# Side-chain swaps in a minibinder against holo-[acyl-carrier-protein] synthase

The target was holo-[acyl-carrier-protein] synthase from Campylobacterota.

Target sequence: MVGIDITSIERIDRIFRQYGMDFLEHFLSAQEIKILESKNLNVASMAGFWAAKEACSKALGVGIGKDLSFLDIIISYTPKKAPLITLTQHKLEKFHINNLALSISHDGGFAIAIVIASFV

Starting binder sequence: MSKELLNTVIKLAAKEFMKSPMSLEEFYEQFIKAMSELYPFTEEEKEIVMKALEEVEKLKKELNQ

This is the structural model for those sequences.
């Protein structure tokens, strides 16, 4: 199953300027925020995380809501700085996830994410 | 969508297709469906997407992926 999201960096910038860390805490764990802090709170990276989590929710066929929250979705990086995506253990089991693949790109003021989900 | 953004989206799809065990037809259908919520492609744009994925499929076969 393929999920895609395209997120405006300018829109994320406006929301972050208005709500600050409360915005980040809405959709990111403390560990994910620490990753962004290591990137100097780069707004393009914030948009990338948002797009990745939205794309993941679409790949699962549910969107962000009652069945899947932003905080159920966990982004990390390999030592080679490639992005990884997974879910909490409970949600991996609920959705019967075999594998999740993620790619993120930025272009022309947008963050673009694609998630490929395979199921058991 | 701008031409530049379209090219970036297609490059990202190609990158994921290169790594995927999906057939060309299966990946193409799912990609077009996923994009339809954001930007329904014209028939011309769909042809551009298919040609890009066909080139990846040729490369996958050469590398036995």
């Amino acid at each position: 199953m393929v999920g895609i999201d395209i997120t405006s960096i300018e829109r994320i910038d406006r929301i972050f300027r208005q709500y600050g860390m409360d915005f980040l805490e809405h959709f990111l764990s403390a560990q994910e925020i620490k990753i962004l802090e290591s990137k100097n709170l780069n707004v393009a990276s914030m948009a990338g995380f948002w797009a990745a989590k939205e794309a993941c929710s679409k790949a699962l066929g549910v969107g962000i809501g009652k069945d899947l929250s932003f905080l159920d979705i966990i982004i990390s990086y390999t030592p080679k700085k490639a992005p990884l995506i997974t879910l909490t253990q409970h949600k991996l089991e609920k959705f019967h996830i075999n594998n999740l693949a993620l790619s993120i790109s930025h272009d022309g003021g947008f963050a673009i994410a694609i998630v490929i989900a395979s199921f058991v | 969508m701008s031409k530049e953004l379209l090219n970036t989206v297609i490059k990202l799809a190609a990158k994921e297709f290169m790594k995927s065990p999906m057939s060309l037809e299966e990946f193409y259908e799912q990609f077009i469906k996923a994009m339809s919520e954001l930007y329904p492609f014209t028939e011309e744009e769909k042809e551009i997407v298919m040609k890009a994925l066909e080139e990846v499929e040729k490369l996958k076969k050469e590398l036995n992926q």

No binding measurements entered this work; every structure and outcome was predicted by computation.

## 1. Mutant E4D, L12F, E16K

The E4D, L12F, E16K mutant was predicted to lose much of the starting design's affinity. In the binder's first helix, Glu4 had grazed target Asp107, Leu12 had rested on a strand surface including Ile112 and Ile114, and Glu16 had hydrogen-bonded to target Ser103. The mutant could not be placed reliably, and no single swap could be blamed. The starting design remained the incumbent.

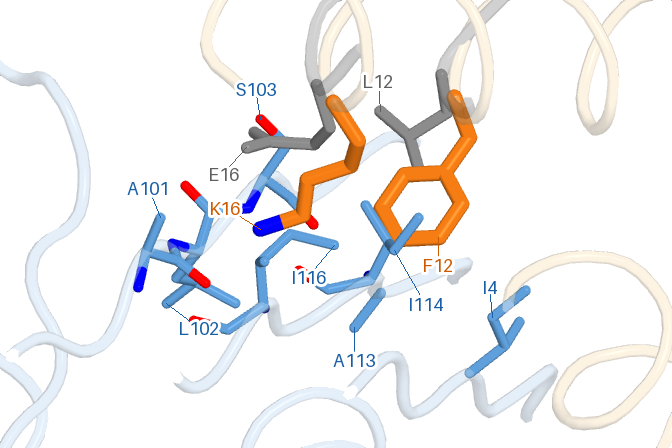
L12F and E16K overlaid on the earlier pose near target Ser103, Ile114 and Ile116, with old side chains gray, new ones orange and target residues blue. Only one of the repeated predictions is pictured each time, with dashes for its possible hydrogen bonds; the discussion ignores those that don't recur across predictions.

## 2. Mutant F31W

Carrying F31W, the binder was expected to attach far less firmly. Phe31, in its second helix, had lain against target Ile4, whereas the tryptophan mutant yielded no dependable binding geometry. The larger indole may not have fitted between helix and strand, and Phe31 was retained.

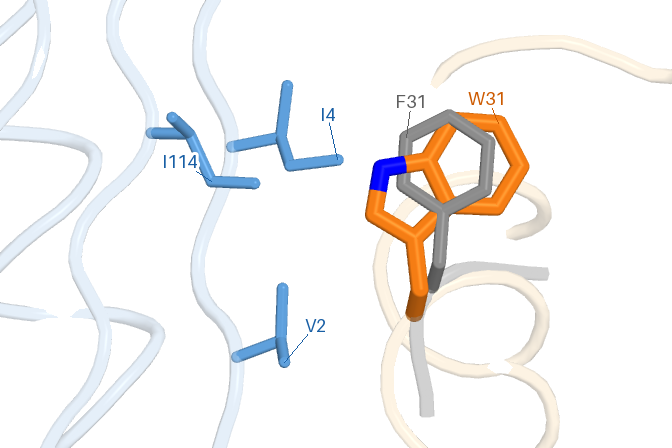
F31W overlaid on the earlier pose, beside target Val2, Ile4 and Ile114.

## 3. Mutant T8S

The modelled interaction between the target and the T8S mutant benefited. Like threonine, serine at this first-helix position touched target Asp107 and hydrogen-bonded to it, while binder Gln30 gained contact with target Met1. Dropping the methyl group perhaps let the hydroxyl meet the carboxylate with less crowding. This mutant became the incumbent.

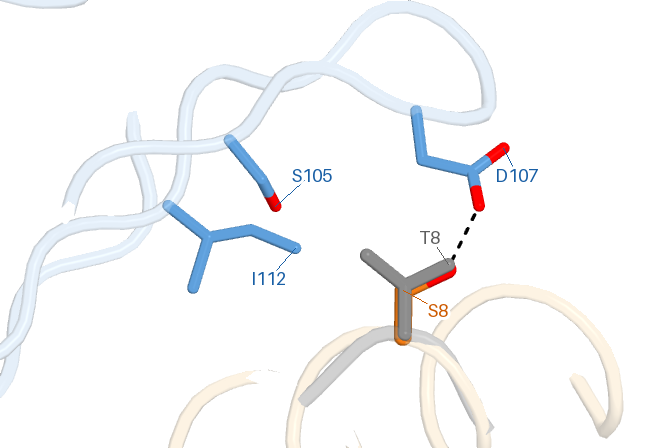
T8S beside target Ser105, Asp107 and Ile112.

## 4. Mutant S8V

With S8V, predicted affinity decreased sharply. Binder Val8 touched target Asp107 and Ile112 but could not form serine's hydrogen bond to the aspartate. Added nonpolar contact was apparently a poor exchange for a hydroxyl beside a charged group, and Ser8 stayed.

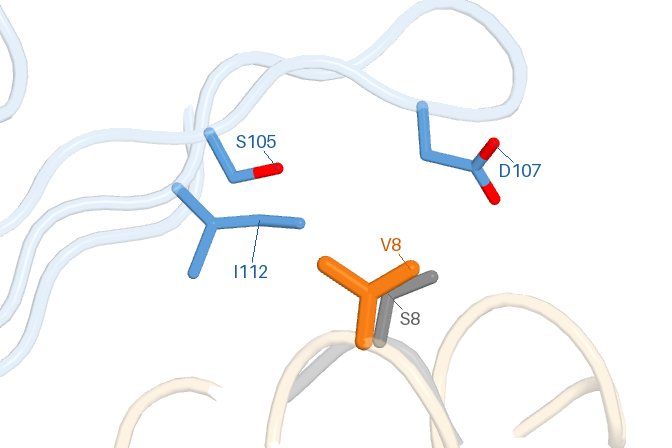
S8V with target Ser105, Asp107 and Ile112.

## 5. Mutant L12F

Applied alone to the incumbent, L12F was predicted to be highly detrimental to binding. Binder Leu12 had nestled among target Ser103, Ile104, Ile112, Ala113 and Ile114; with phenylalanine, no trustworthy pose emerged. The rigid ring was probably too bulky for this site. The swap was discarded, and could by itself have accounted for the first mutant's loss.

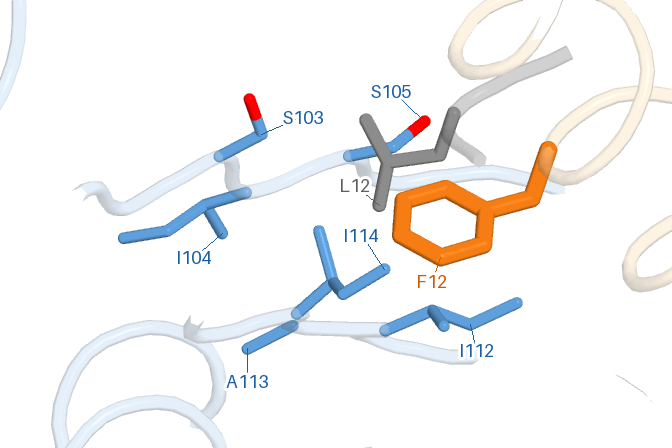
L12F near target Ser103, Ile104, Ile112 and Ile114.

## 6. Mutant L12S, E16S, A34Y

The L12S, E16S, A34Y mutant was computed to engage the target far less strongly than the incumbent did. It gave up the binder's Leu12 packing and Glu16 carboxylate, and put a large ring where Ala34, in the second helix, had met target Val2 and Ile4. Its placement was uncertain, so lost packing and new crowding could not be told apart. The combination was dropped.

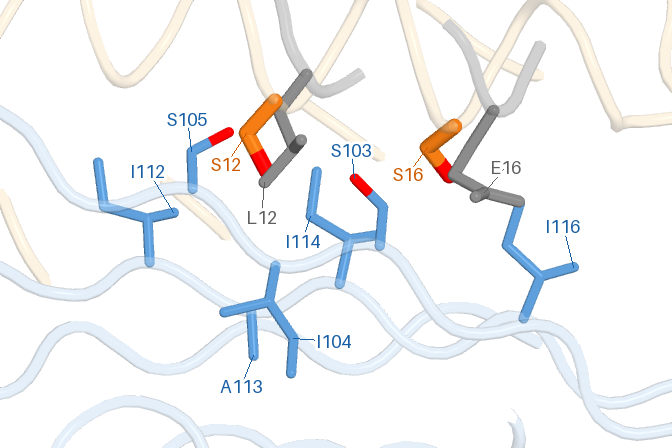
L12S and E16S near target Ser103, Ile112, Ile114 and Ile116.

## 7. Mutant E16S

The E16S mutant was predicted to gain affinity. Binder Glu16 had hydrogen-bonded to target Ser103 and touched Ile114 and Ile116, whereas Ser16 kept only the Ile114 contact. However, binder Lys19 now hydrogen-bonded to target Ser103 and the Leu102 backbone, and binder Met22 reached target Val2. The shorter side chain plausibly made room for the lysine. E16S joined T8S in the incumbent, showing that an unfavorable combination can conceal a useful swap.

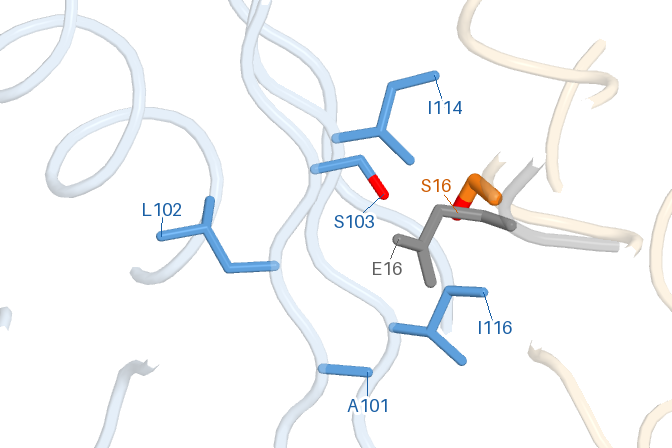
E16S beside target Leu102, Ser103, Ile114 and Ile116.

## 8. Mutant L38I

Carrying L38I, the binder was expected to attach with about equal firmness. Leu38, in its second helix, had touched target Ile4 and Ile6, while isoleucine reached only Ile4. The position seemed to tolerate a differently branched hydrophobic side chain, but without a gain the incumbent kept leucine.

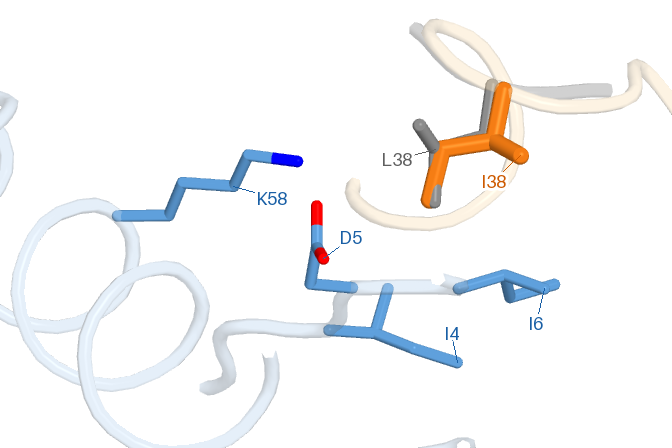
L38I with target Ile4, Asp5, Ile6 and Lys58.

## 9. Mutant S8T, I10T, A34S

The modelled interaction with the S8T, I10T, A34S mutant suffered greatly. Binder Thr8 kept the hydrogen bond to target Asp107 and touched Ile112, while position 10 made no lasting target contact either way. Binder Ser34 traded alanine's packing against target Val2 and Ile4 for a hydrogen bond to the Ile4 backbone. Binder Met35 gained target Ile6, but Lys19 lost its bond to target Leu102. S8T undid an earlier gain, although its share of this loss could not be separated. All three swaps were discarded.

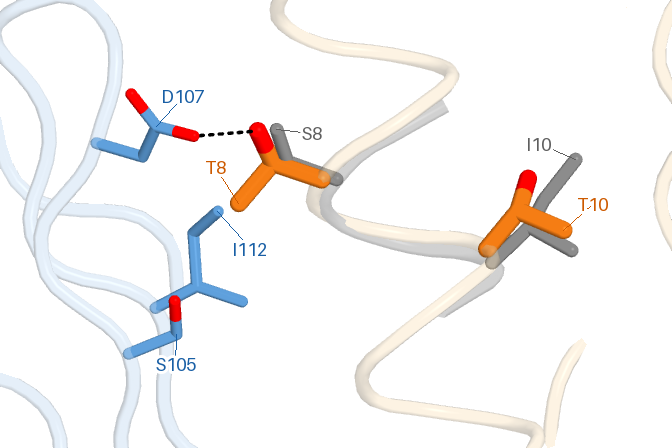
S8T and I10T, with target Ser105, Asp107 and Ile112.

## 10. Mutant E4S, P21N, L59E

With E4S, P21N and L59E together, predicted affinity increased. Binder Glu4 had made no persistent contact, whereas Ser4 hydrogen-bonded to target Asp107. Binder positions 21, in a loop, and 59, in the third helix, lacked steady target contacts before and after. Replacing a negative charge near the aspartate with a hydroxyl offered a plausible explanation, but no mutant isolated it. All three swaps entered the incumbent.

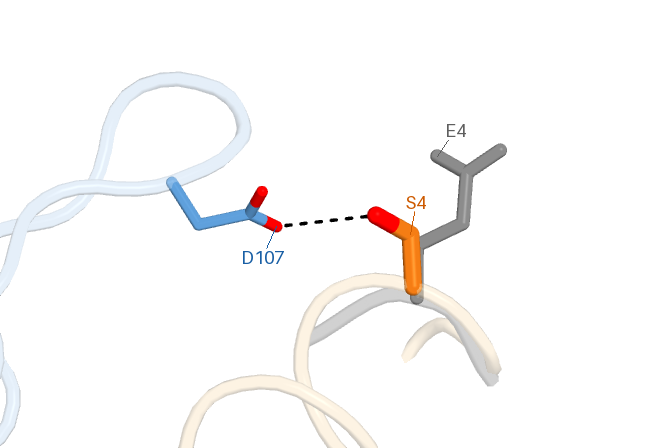
E4S beside target Asp107.

## 11. Mutant S20R

Applied to this binder, S20R was predicted to be strongly detrimental. Its loop residue Ser20 had only brushed target Ile116, and arginine lay against both Ala101 and Ile116. Yet binder Lys19 lost its hydrogen bonds to target Leu102 and Ser103, and binder Met22 left target Val2. The long side chain seemingly displaced more valuable neighbors, and Ser20 was kept.

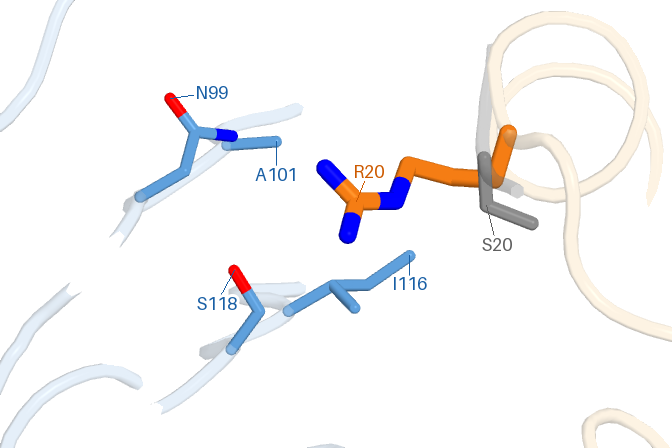
S20R near target Asn99, Ala101, Ile116 and Ser118.

## 12. Mutant F31I

The F31I mutant was computed to engage the target less strongly than the incumbent did. Binder Ile31 touched target Ile114 instead of Ile4, and binder Leu5 picked up target Ile6. Isoleucine branches close to the backbone, a shape that may have suited this helical position poorly. The swap was not adopted.

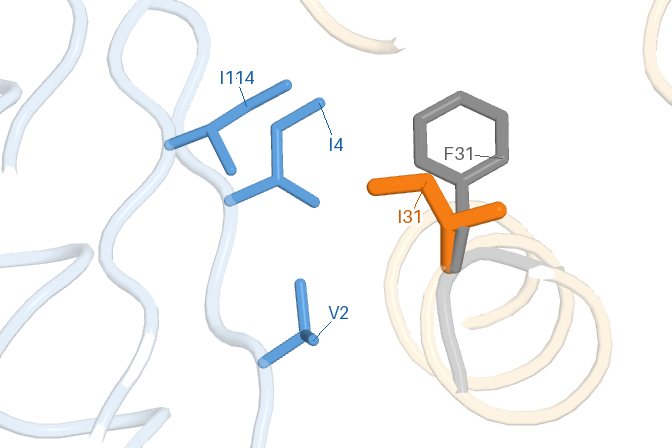
F31I with target Val2, Ile4 and Ile114.

## 13. Mutant Q30E

The Q30E mutant was predicted to keep roughly the incumbent's affinity. In the binder's second helix, glutamate preserved the packing against target Met1 and Val2 but lost glutamine's hydrogen bond to the Val2 backbone. New contacts, from binder Leu5 to target Ile6 and binder Ala34 to target Val2, may have compensated, or the bond may have contributed little. Gln30 remained.

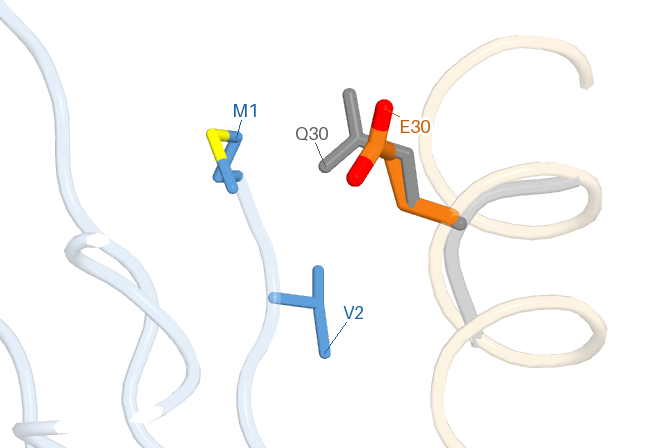
Q30E beside target Met1 and Val2.

## 14. Mutant L12S

Carrying L12S, the binder was expected to attach less firmly. Its Ser12 hydrogen-bonded to target Ser105 but surrendered leucine's broad packing across the strands. The incumbent's hydrogen bonds from Ser16 to target Ser103, and from Lys19 to target Leu102 and Ser103, also disappeared. A small polar group apparently could not replace the nonpolar bulk seating this helix, and Leu12 stayed.

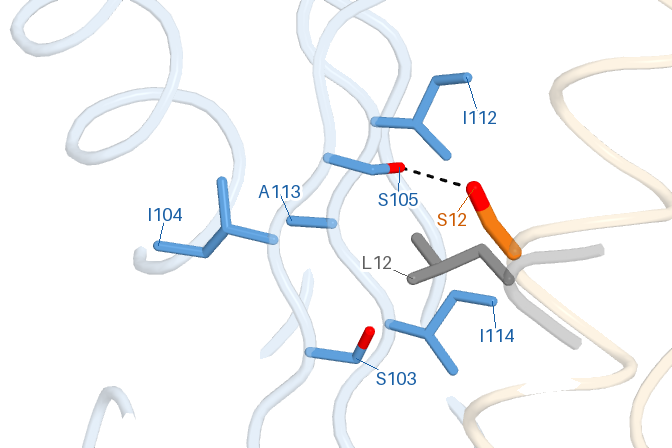
L12S among target Ser103, Ser105, Ile112 and Ile114.

## 15. Mutant L12Y

The modelled interaction with the L12Y mutant suffered severely. Of leucine's target partners, binder Tyr12 retained only Ser105 and Ile112. Binder Leu5 lost target Ile112, while binder Ser16 and Lys19 lost their bonds to target Ser103 and Leu102, respectively. As with phenylalanine, the ring probably kept the helix from settling against the strands. The incumbent was unchanged.

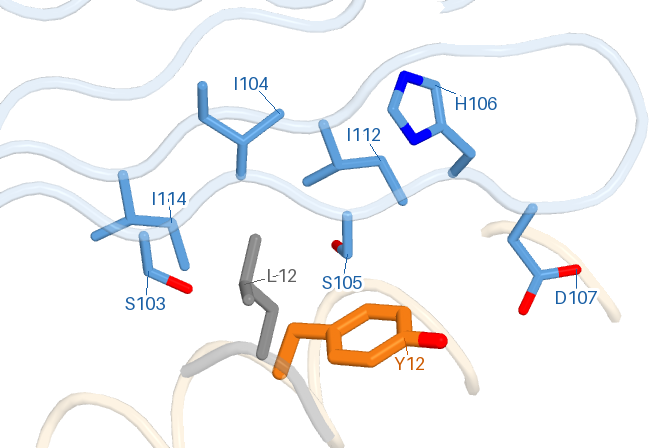
L12Y near target Ser103, Ser105, Ile112 and Ile114.

## 16. Mutant L12E

With L12E, predicted affinity decreased. Binder Glu12 hydrogen-bonded to target Ser103, Ser105 and the Ile104 backbone while still touching Ile112 and Ile114, and binder Met22 and Met35 gained target Ile116 and Ile6, respectively. However, binder Ser16 and Lys19 lost their hydrogen bonds to the target. The new bonds probably did not repay those losses and the cost of burying a charge. Leucine was again retained.

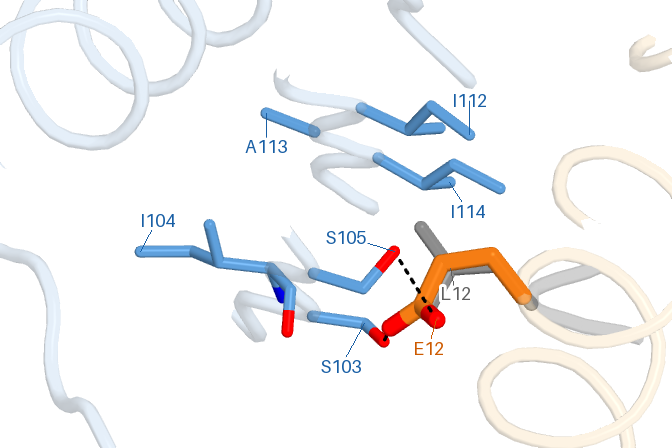
L12E with target Ser103, Ile104, Ser105, Ile112 and Ile114.

## 17. Mutant F31L

Applied to the incumbent, F31L was predicted to be about neutral for binding. Binder Leu31 only skimmed target Ile4, against which phenylalanine had packed. Binder Met35 and Tyr39 gained target Ile6 as Leu38 lost it, and binder Leu5 and Val9 lost target Ile112. This redistribution suggested that an aromatic ring was dispensable here, although the contacts did not explain why leucine fared better than isoleucine. Phe31 stayed.

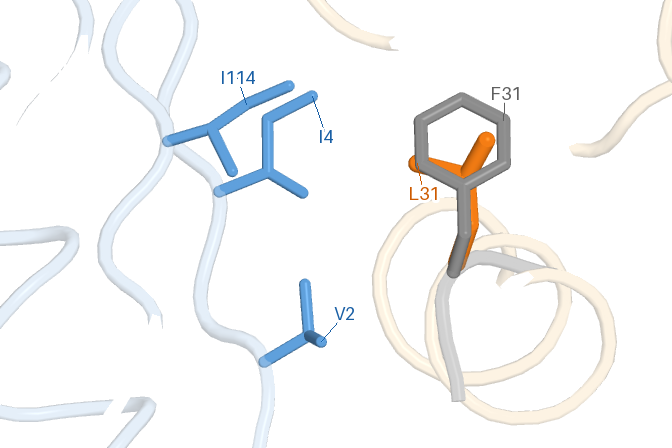
F31L beside target Val2, Ile4 and Ile114.

## 18. Mutant L5Y

The L5Y mutant was computed to engage the target far less strongly than the incumbent did. Leu5, in the binder's first helix, had rested against target Phe110 and Ile112. Tyrosine kept Phe110 but exchanged Ile112 for Ile6. Its larger, polar-tipped ring presumably matched this hydrophobic patch less well, and the swap was rejected.

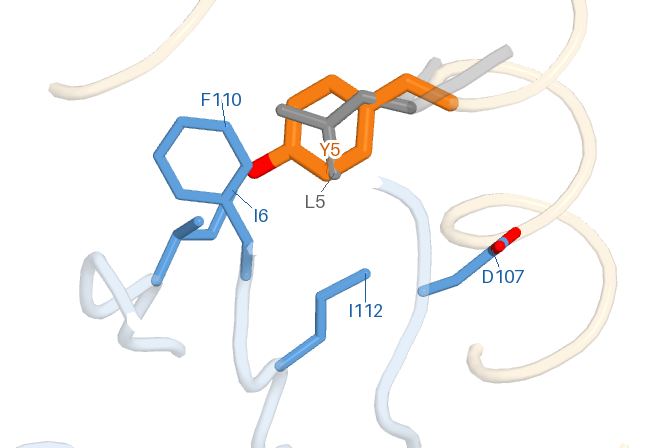
L5Y near target Ile6, Asp107, Phe110 and Ile112.

## The resulting design and the target's preferences

The best design overall was mutant 10, which carried E4S, T8S, E16S, P21N and L59E. It was predicted to bind far better than the starting design, and its interface was modelled with confidence.

Final binder sequence: MSKSLLNSVIKLAAKSFMKSNMSLEEFYEQFIKAMSELYPFTEEEKEIVMKALEEVEKEKKELNQ

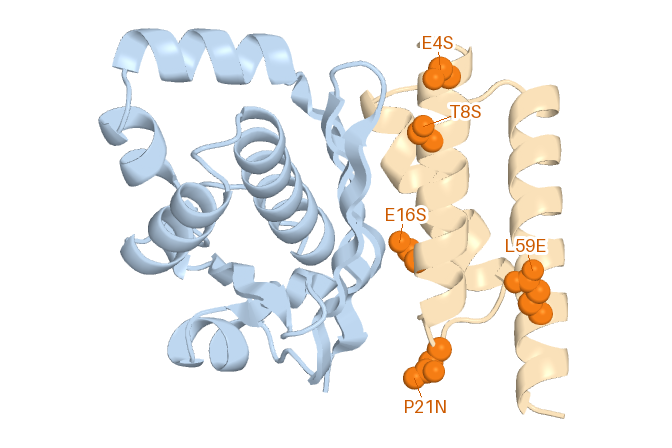
The whole final complex, with the target pale blue, the binder pale orange and side chains differing from the start as orange spheres.

The predictions favored two helices laying closely fitted hydrophobic side chains across the target's strands. On the binder's first helix, Leu5 and Val9 covered the patch formed by target Phe110 and Ile112, and Leu12 spanned target Ser103 to Ser105 and Ile112 to Ile114. Leucine surpassed every replacement tried at position 12. On the second helix, Phe27, Gln30, Phe31, Ala34, Met35 and Leu38 lined the target's N-terminal strand, chiefly around Val2 and Ile4. This helix tolerated glutamate at 30, leucine at 31 and isoleucine at 38.

Around that core, the predictions favored small hydroxyl side chains. Binder Ser8 bonded to target Asp107, as did Ser4, whose separate benefit was untested. Binder Ser16 appeared to leave room for Lys19 to reach target Leu102 and Ser103.

They disfavored aromatic or polar replacements at binder position 12, tyrosine at 5, valine at 8, arginine at 20, and tryptophan or isoleucine at 31. Above all, they weighed against gaining a local contact at the expense of Leu12's packing or Lys19's hydrogen bonds.